Side-chain substitutions in a minibinder for EutN

The target is the ethanolamine utilization protein EutN from Verrucomicrobiota, and the starting design is a 94-residue minibinder.

Target sequence: MLLCRVVGNAVATCAHPSLKGFTMLLCQKEDEQGVPADEPPFVAIDLFGAGMHQRVFVSTDGIGARGIVNDDHSPIRNYVQGALDD

Starting design: GIELRVDLYGPPSTKHIVRTLMQVSVFIFGEKAKELFIKEDEDYYYFYENEDENEEFYNFVENVVEKHAEPGKQPDLTKVMEDLIKALDEKINQ

Modelled complex:
């Protein structure tokens, strides 16, 4: 479980079939004080409509992510489990 | 088509821009990317867990990003991604 901030999103009609109906968010890992990690952002799927700059909890359980999209061959590794209200 | 919005913290490094766009490309092109950048001794699943470490993929994306580089300016990442999609699609269809 990672604490992250939404720094981007993508919607594509040509994305991998397992992503149909899901939003791709670009998530930046942050420490407990909200300082962004010096790591590249990563992709997580989201069903709840988290917005730009919102803080989110992201699961990195790839088996769980593939179960959510119902495709064991999906490239997805991460999904949003919840959002923090500011 | 694709709708992409990216707003990275501060002035992002070229490295962070490139690695971000590599990951987005994988979700767009999926199995087609396998034919371009997966090394002979890799499998599809391993590539997607580690795509941001693939040197050939990194260099391909970096070359597209650098075409949009101007001194003292941040690139328009939506425009960069549009060009990257075109470049990847051409390479897939060769």
């Amino acid at each position: 479980m990672l604490l992250c901030r939404v720094v981007g999103n993508a919607v594509a009609t040509c994305a991998h079939p397992s992503l149909k109906g899901f939003t791709m968010l670009l998530c930046q890992k942050e420490d407990e004080q909200g300082v962004p990690a010096d790591e590249p952002p990563f992709v997580a799927i989201d069903l709840f409509g988290a917005g730009m700059h919102q803080r989110v909890f992201v699961s990195t359980d790839g088996i769980g992510a593939r179960g959510i999209v119902n495709d064991d061959h999906s490239p997805i590794r991460n999904y949003v489990q919840g959002a923090l209200d500011d | 088509g694709i709708e992409l919005r990216v707003d990275l913290y501060g002035p992002p490094s070229t490295k962070h821009i490139v690695r971000t766009l590599m990951q987005v490309s994988v979700f767009i092109f999926g199995e087609k990317a396998k034919e371009l950048f997966i090394k002979e001794d890799e499998d599809y699943y391993y590539f997607y867990e580690n795509e941001d470490e693939n040197e050939e993929f990194y260099n391909f994306v970096e070359n597209v990003v650098e075409k949009h580089a101007e001194p003292g300016k941040q690139p328009d990442l939506t425009k960069v991604m549009e060009d990257l999609i075109k470049a990847l699609d051409e390479k897939i269809n060769q």

The binder's N-terminus and first strand run along the target's Val7 to Thr13, joined to them by backbone hydrogen bonds. Its first helix reaches from the target loop around Pro40 to a hydrophobic patch around Val43, and its third helix meets target Arg66 and Arg77.

Nothing here is measured in a laboratory: every structure and outcome is computed. Each design is made from, and compared with, the best so far, called the parent sequence. Substitutions are always in the binder.

1. His16→Asn/Val26→Leu alters the first helix, where His16 lies against target Asp38, Glu39 and Pro40, and Val26 grazes target Pro75. Predicted binding is on par with the parent sequence, which stays. Asn16 retains only the Pro40 contact and Leu26 remains peripheral, suggesting that touching the two acidic residues adds little here.

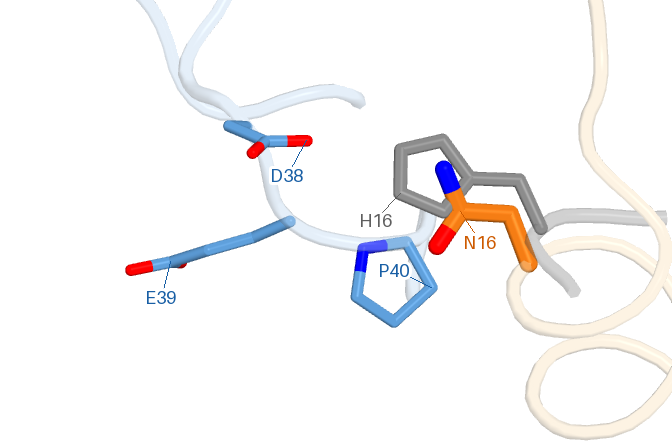
His16→Asn beside target Asp38, Glu39 and Pro40, with the old side chain gray, the new one orange and target residues blue. Throughout, dashed lines are the polar contacts of just the one model drawn; the text goes by what most predictions agree on, which may be fewer bonds.

2. Tyr9→His replaces a ring that hydrogen-bonds to target Arg5 and Glu30 and also touches Val7, Gln28 and Pro36. Computed binding is essentially unchanged, and the parent sequence stands. His9 only brushes the target, so those hydrogen bonds may be worth little more than bonds to water.

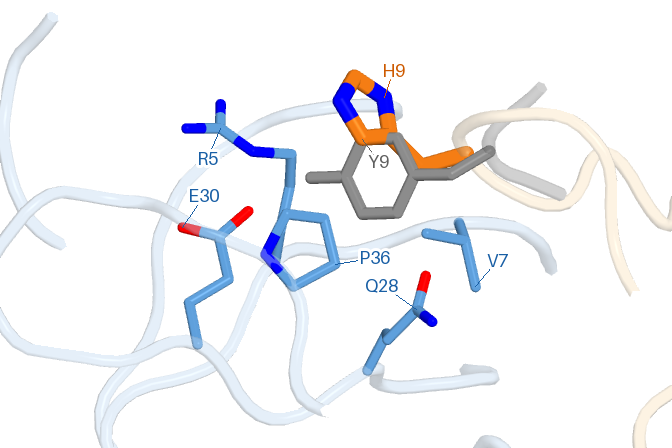
Tyr9→His with target Arg5, Val7, Gln28, Glu30 and Pro36.

3. Asp7→Leu/Gln23→Met removes two polar side chains. Asp7 hydrogen-bonds to target His53 and pairs with the Val7 backbone, while Gln23 touches target Phe42 and bonds to the Val43 backbone. Set against the parent sequence, this is a weaker predicted binder and is dropped. It cannot be placed reliably on the target. Lost hydrogen bonds are a plausible cause, at either position.

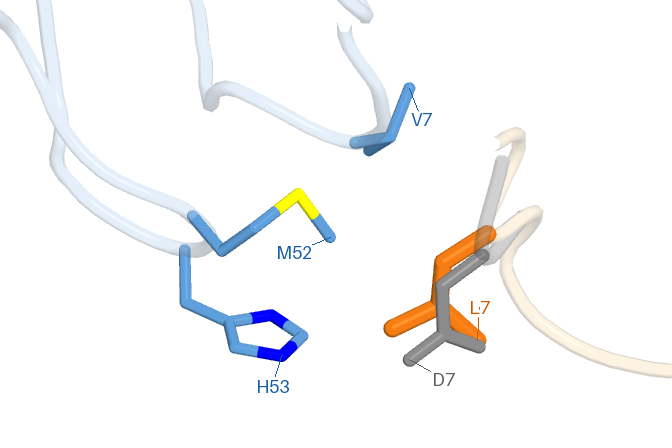
Asp7→Leu with target Val7, Met52 and His53.

4. Glu3→Ser changes a residue whose backbone pairs with target Val11. Modelled binding is flat, so Glu3 stays. Serine makes the same bond, as expected of an interaction between main-chain atoms.

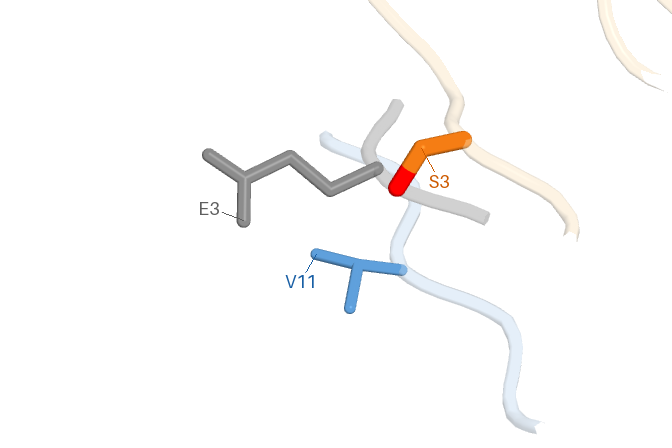
Glu3→Ser with target Val11.

5. Asp7→Leu/Leu8→Lys again removes the partner of target His53, along with a leucine resting against target Val7 and Pro41. This binder is expected to engage less tightly than the parent sequence and is set aside. Its placement is uncertain. The substitution shared with design 3 casts suspicion on Leu7, although a charged lysine at a nonpolar contact could also be costly.

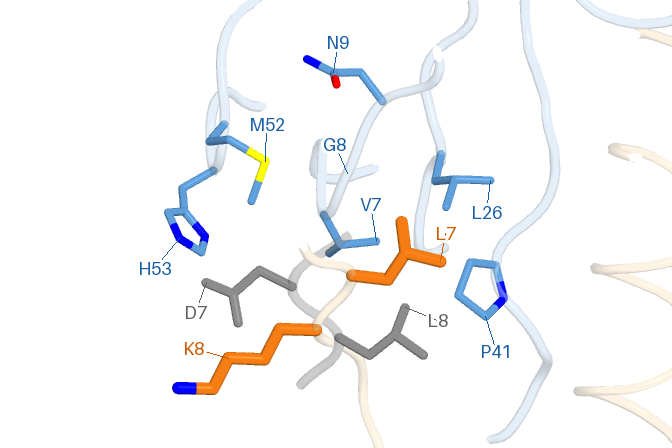
Asp7→Leu/Leu8→Lys with target residues including Val7, Leu26, Pro41 and His53.

6. Pro12→Tyr changes a loop residue with no lasting target contact. Predicted binding is far tighter, and this becomes the parent sequence. Tyr12 hydrogen-bonds to target Gln28 and lies against Pro41. The binder also shifts: its Glu3 now pairs with target Thr13, and its Asp7 gives up the bonds to target Val7 and His53. The gain probably reflects tyrosine's reach, with a ring for packing and a hydroxyl for bonding, and perhaps the new strand alignment.

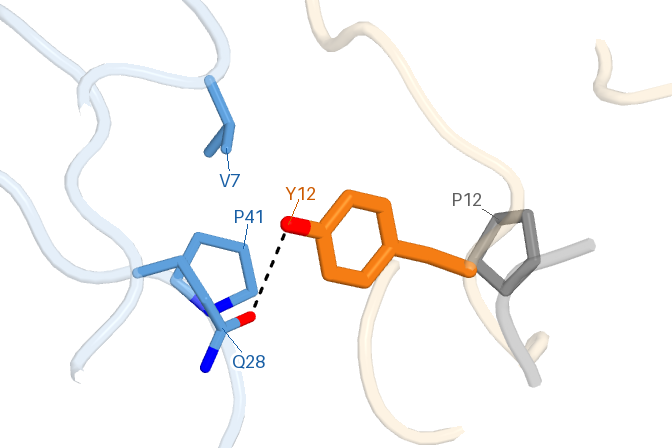
Pro12→Tyr with target Val7, Gln28 and Pro41.

7. Leu4→Arg/Tyr48→Phe replaces a leucine touching target Ala12 and a tyrosine bonded to the backbone of target Pro75. The prediction is about unchanged, and neither is kept. Arg4 reaches target Cys14, while Phe48 has no consistent contact. Both positions seem tolerant, unless the effects cancel.

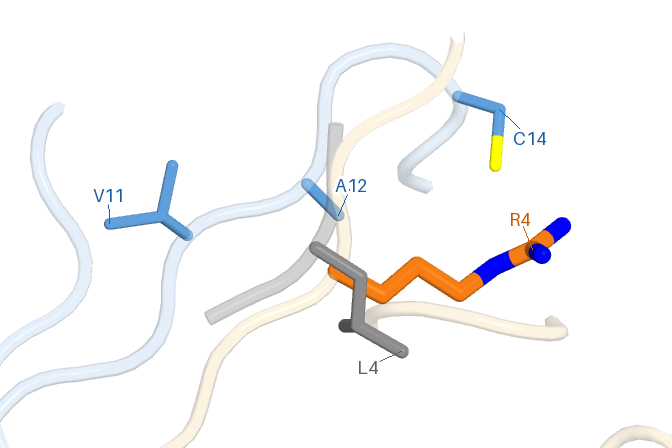
Leu4→Arg with target Val11, Ala12 and Cys14.

8. Phe27→Leu shrinks a side chain lodged among target Leu19, Met24, Val43, Pro75 and Ile76. Set against the parent sequence, this is a stronger predicted binder and is carried forward. Leu27 retains all these contacts except Met24, as well as a backbone bond to target His16. The patch may accommodate a smaller aliphatic group more comfortably than a rigid ring.

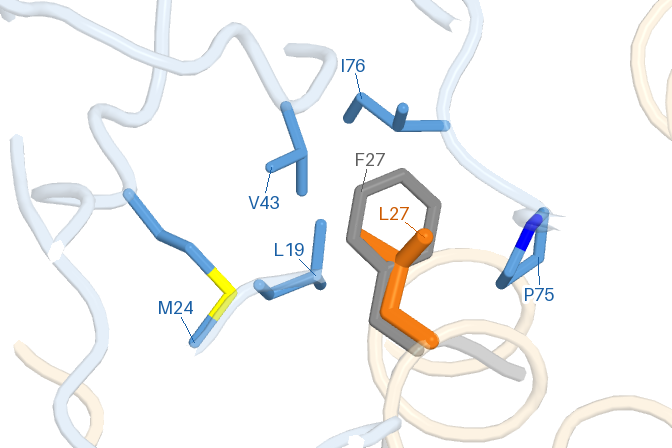
Phe27→Leu with target Leu19, Met24, Val43, Pro75 and Ile76.

9. Tyr12→Phe/Glu49→Asp removes the hydroxyl near target Gln28 and shortens the acid paired with target Arg77. Computed binding stays level, and the parent sequence remains. Phe12 contacts target Val7, Gln28 and Pro41, and Asp49 preserves the salt bridge. The ring at position 12 thus appears to matter more than its hydrogen bond.

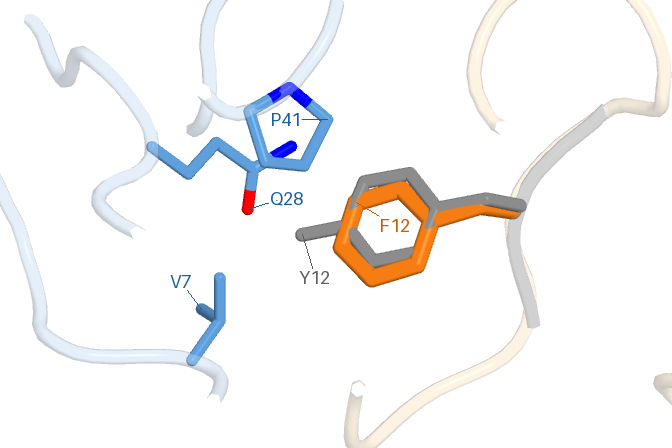
Tyr12→Phe with target Val7, Gln28 and Pro41.

10. Ile2→Glu/Val24→Leu changes residues that just reach target Thr13 and Val43, respectively. This binder is predicted to engage more tightly, and both substitutions enter the parent sequence. Glu2 remains marginal, whereas Leu24 settles against Val43. Filling a hydrophobic gap is the likelier explanation, though neither substitution is tested alone.

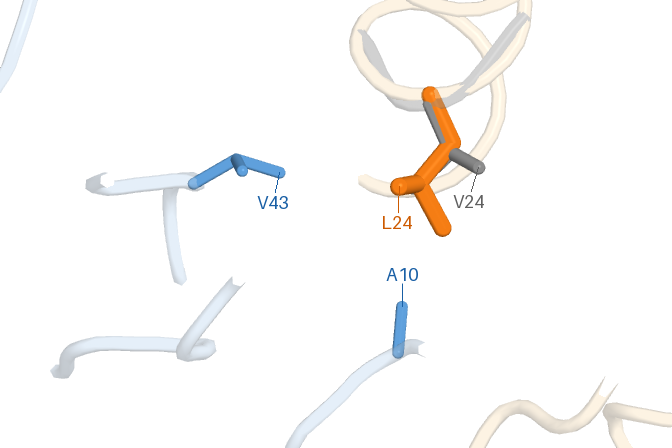
Val24→Leu with target Ala10 and Val43.

11. Glu3→Ile/His16→Ile replaces a glutamate that touches target Val11 and pairs with Thr13, and the histidine beside target Asp38 to Pro40. Predicted binding is far looser, so the parent sequence stands. Ile3 keeps its backbone bonds but leaves Val11, Ile16 touches only Pro40, and binder Thr20 loses its bond to the target's Pro41 backbone. Both positions accept small polar residues in the earlier pose, so branched, nonpolar isoleucine may fit poorly at either.

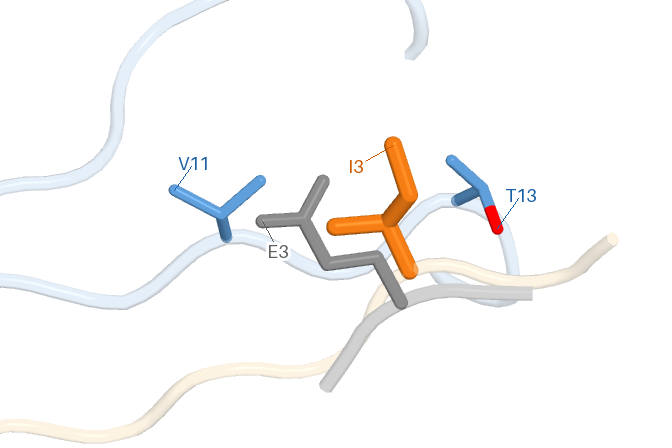
Glu3→Ile with target Val11 and Thr13.

12. Leu27→Asn/Tyr45→Asp alters the leucine in the hydrophobic patch and a tyrosine that touches and hydrogen-bonds to target Arg66. Computed binding is weakened, and both are discarded. Asp45 forms a salt bridge with Arg66, but Asn27 loses target Val43, Pro75 and Ile76. A polar amide on this greasy surface is the probable cost, though position 45 may contribute.

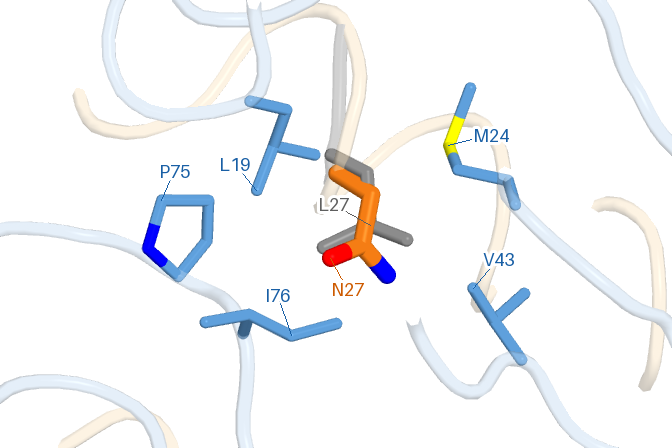
Leu27→Asn with target Leu19, Met24, Val43, Pro75 and Ile76.

13. Asp7→Ser/Arg19→Gln changes an aspartate now paired with the backbone of target Asn9 and an arginine lying on target Pro40. The variant is predicted to be an equivalent binder and is not adopted. Both contacts persist, so neither seems to need a charge.

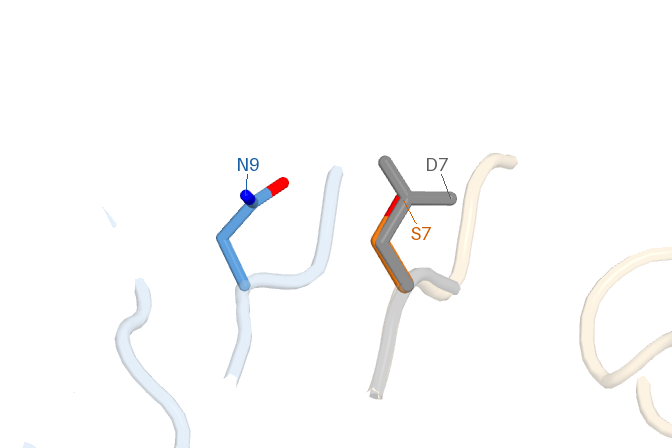
Asp7→Ser with target Asn9.

14. Glu2→His revisits a residue that skims target Thr13. Modelled binding is flat, and Glu2 stays. Histidine is just as peripheral, which fits the idea that Leu24 matters more in design 10 without proving it.

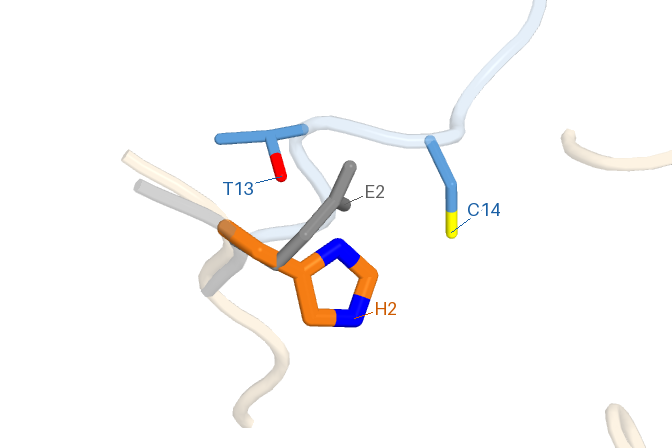
Glu2→His with target Thr13 and Cys14.

15. Glu3→Thr/Val6→Tyr changes the partner of target Val11 and Thr13, and a valine lightly touching target Asn9, Ala10 and Leu26. This binder is expected to engage far less tightly than the parent sequence and is dropped. Thr3 preserves the glutamate's contacts, while Tyr6 meets target Leu26 and binder Thr20 loses it. The bulky ring may crowd the helix, but this design also shares a β-branched residue at position 3 with design 11.

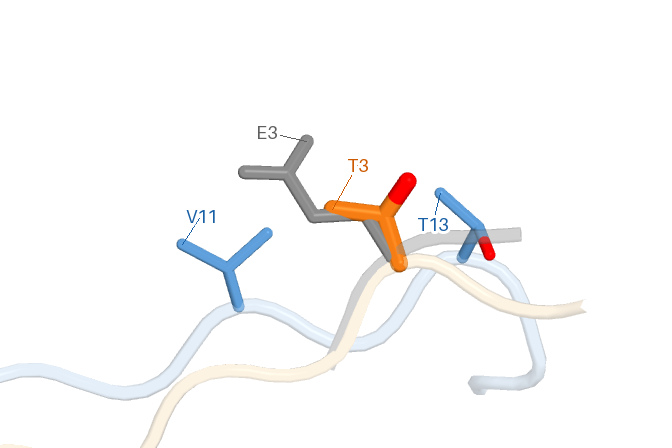
Glu3→Thr with target Val11 and Thr13.

16. Gly30→Pro/Ile85→Arg replaces residues in glancing contact with target His16 and Cys14, respectively. Predicted binding is tighter, and the pair joins the parent sequence. Pro30 rests against target His16, Arg85 stays marginal, and binder Leu24 gains target Leu26. Proline may supply both surface and backbone rigidity, although its effect is not separated from that of Arg85.

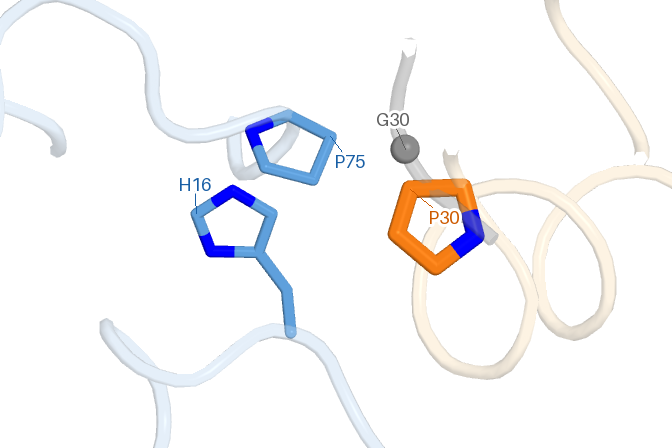
Gly30→Pro with target His16 and Pro75.

17. Arg5→Val/Pro30→Ile changes a strand residue paired with target Val11 and the proline against target His16. Computed binding is weakened, and the parent sequence is retained. Val5 keeps the backbone bond, but Ile30 scarcely reaches the histidine. This is consistent with a useful fit for proline, though losing Arg5 may also count.

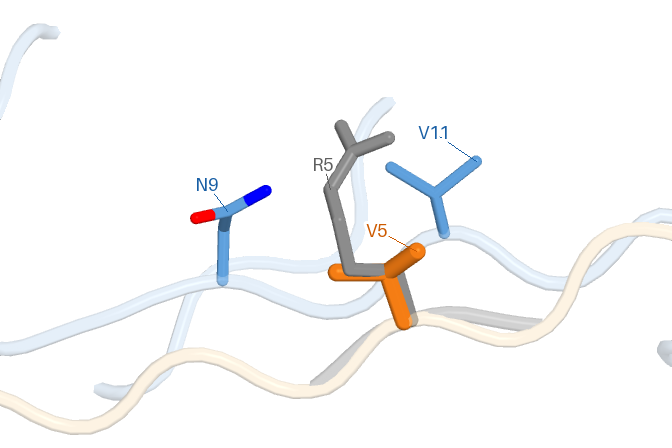
Arg5→Val with target Asn9 and Val11.

The best overall is design 16, which carries Ile2→Glu/Pro12→Tyr/Val24→Leu/Phe27→Leu/Gly30→Pro/Ile85→Arg. It is predicted to bind far better than the starting design, and its interface is modelled with confidence.

Final sequence: GEELRVDLYGPYSTKHIVRTLMQLSVLIFPEKAKELFIKEDEDYYYFYENEDENEEFYNFVENVVEKHAEPGKQPDLTKVMEDLRKALDEKINQ

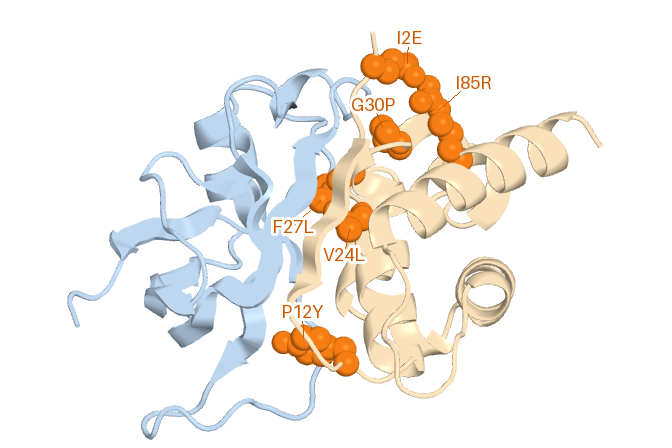
The whole final complex, with the target pale blue, the binder pale orange and side chains that differ from the start as orange spheres.

The predictions favor a binder whose positions 3, 5, 7 and 9 pair through the backbone with target Thr13, Val11, Asn9 and Val7. The clearest side-chain preference is for an aromatic ring at position 12, beside target Gln28 and Pro41. Leucine suits position 27, in the patch formed by target Leu19, Val43, Pro75 and Ile76. On evidence from paired substitutions, the predictions also favor leucine at 24, against target Leu26 and Val43, and proline at 30, against target His16. Binder Leu8, Thr20 and Gln23 support this interface, and either acidic residue at 49 can pair with target Arg77.

The predictions disfavor designs with a polar residue at 27, a bulky ring at 6, leucine at 7, β-branched residues at 3, or isoleucine at 16 or 30. Each warning comes from double substitutions, so the blame on any one residue remains an inference.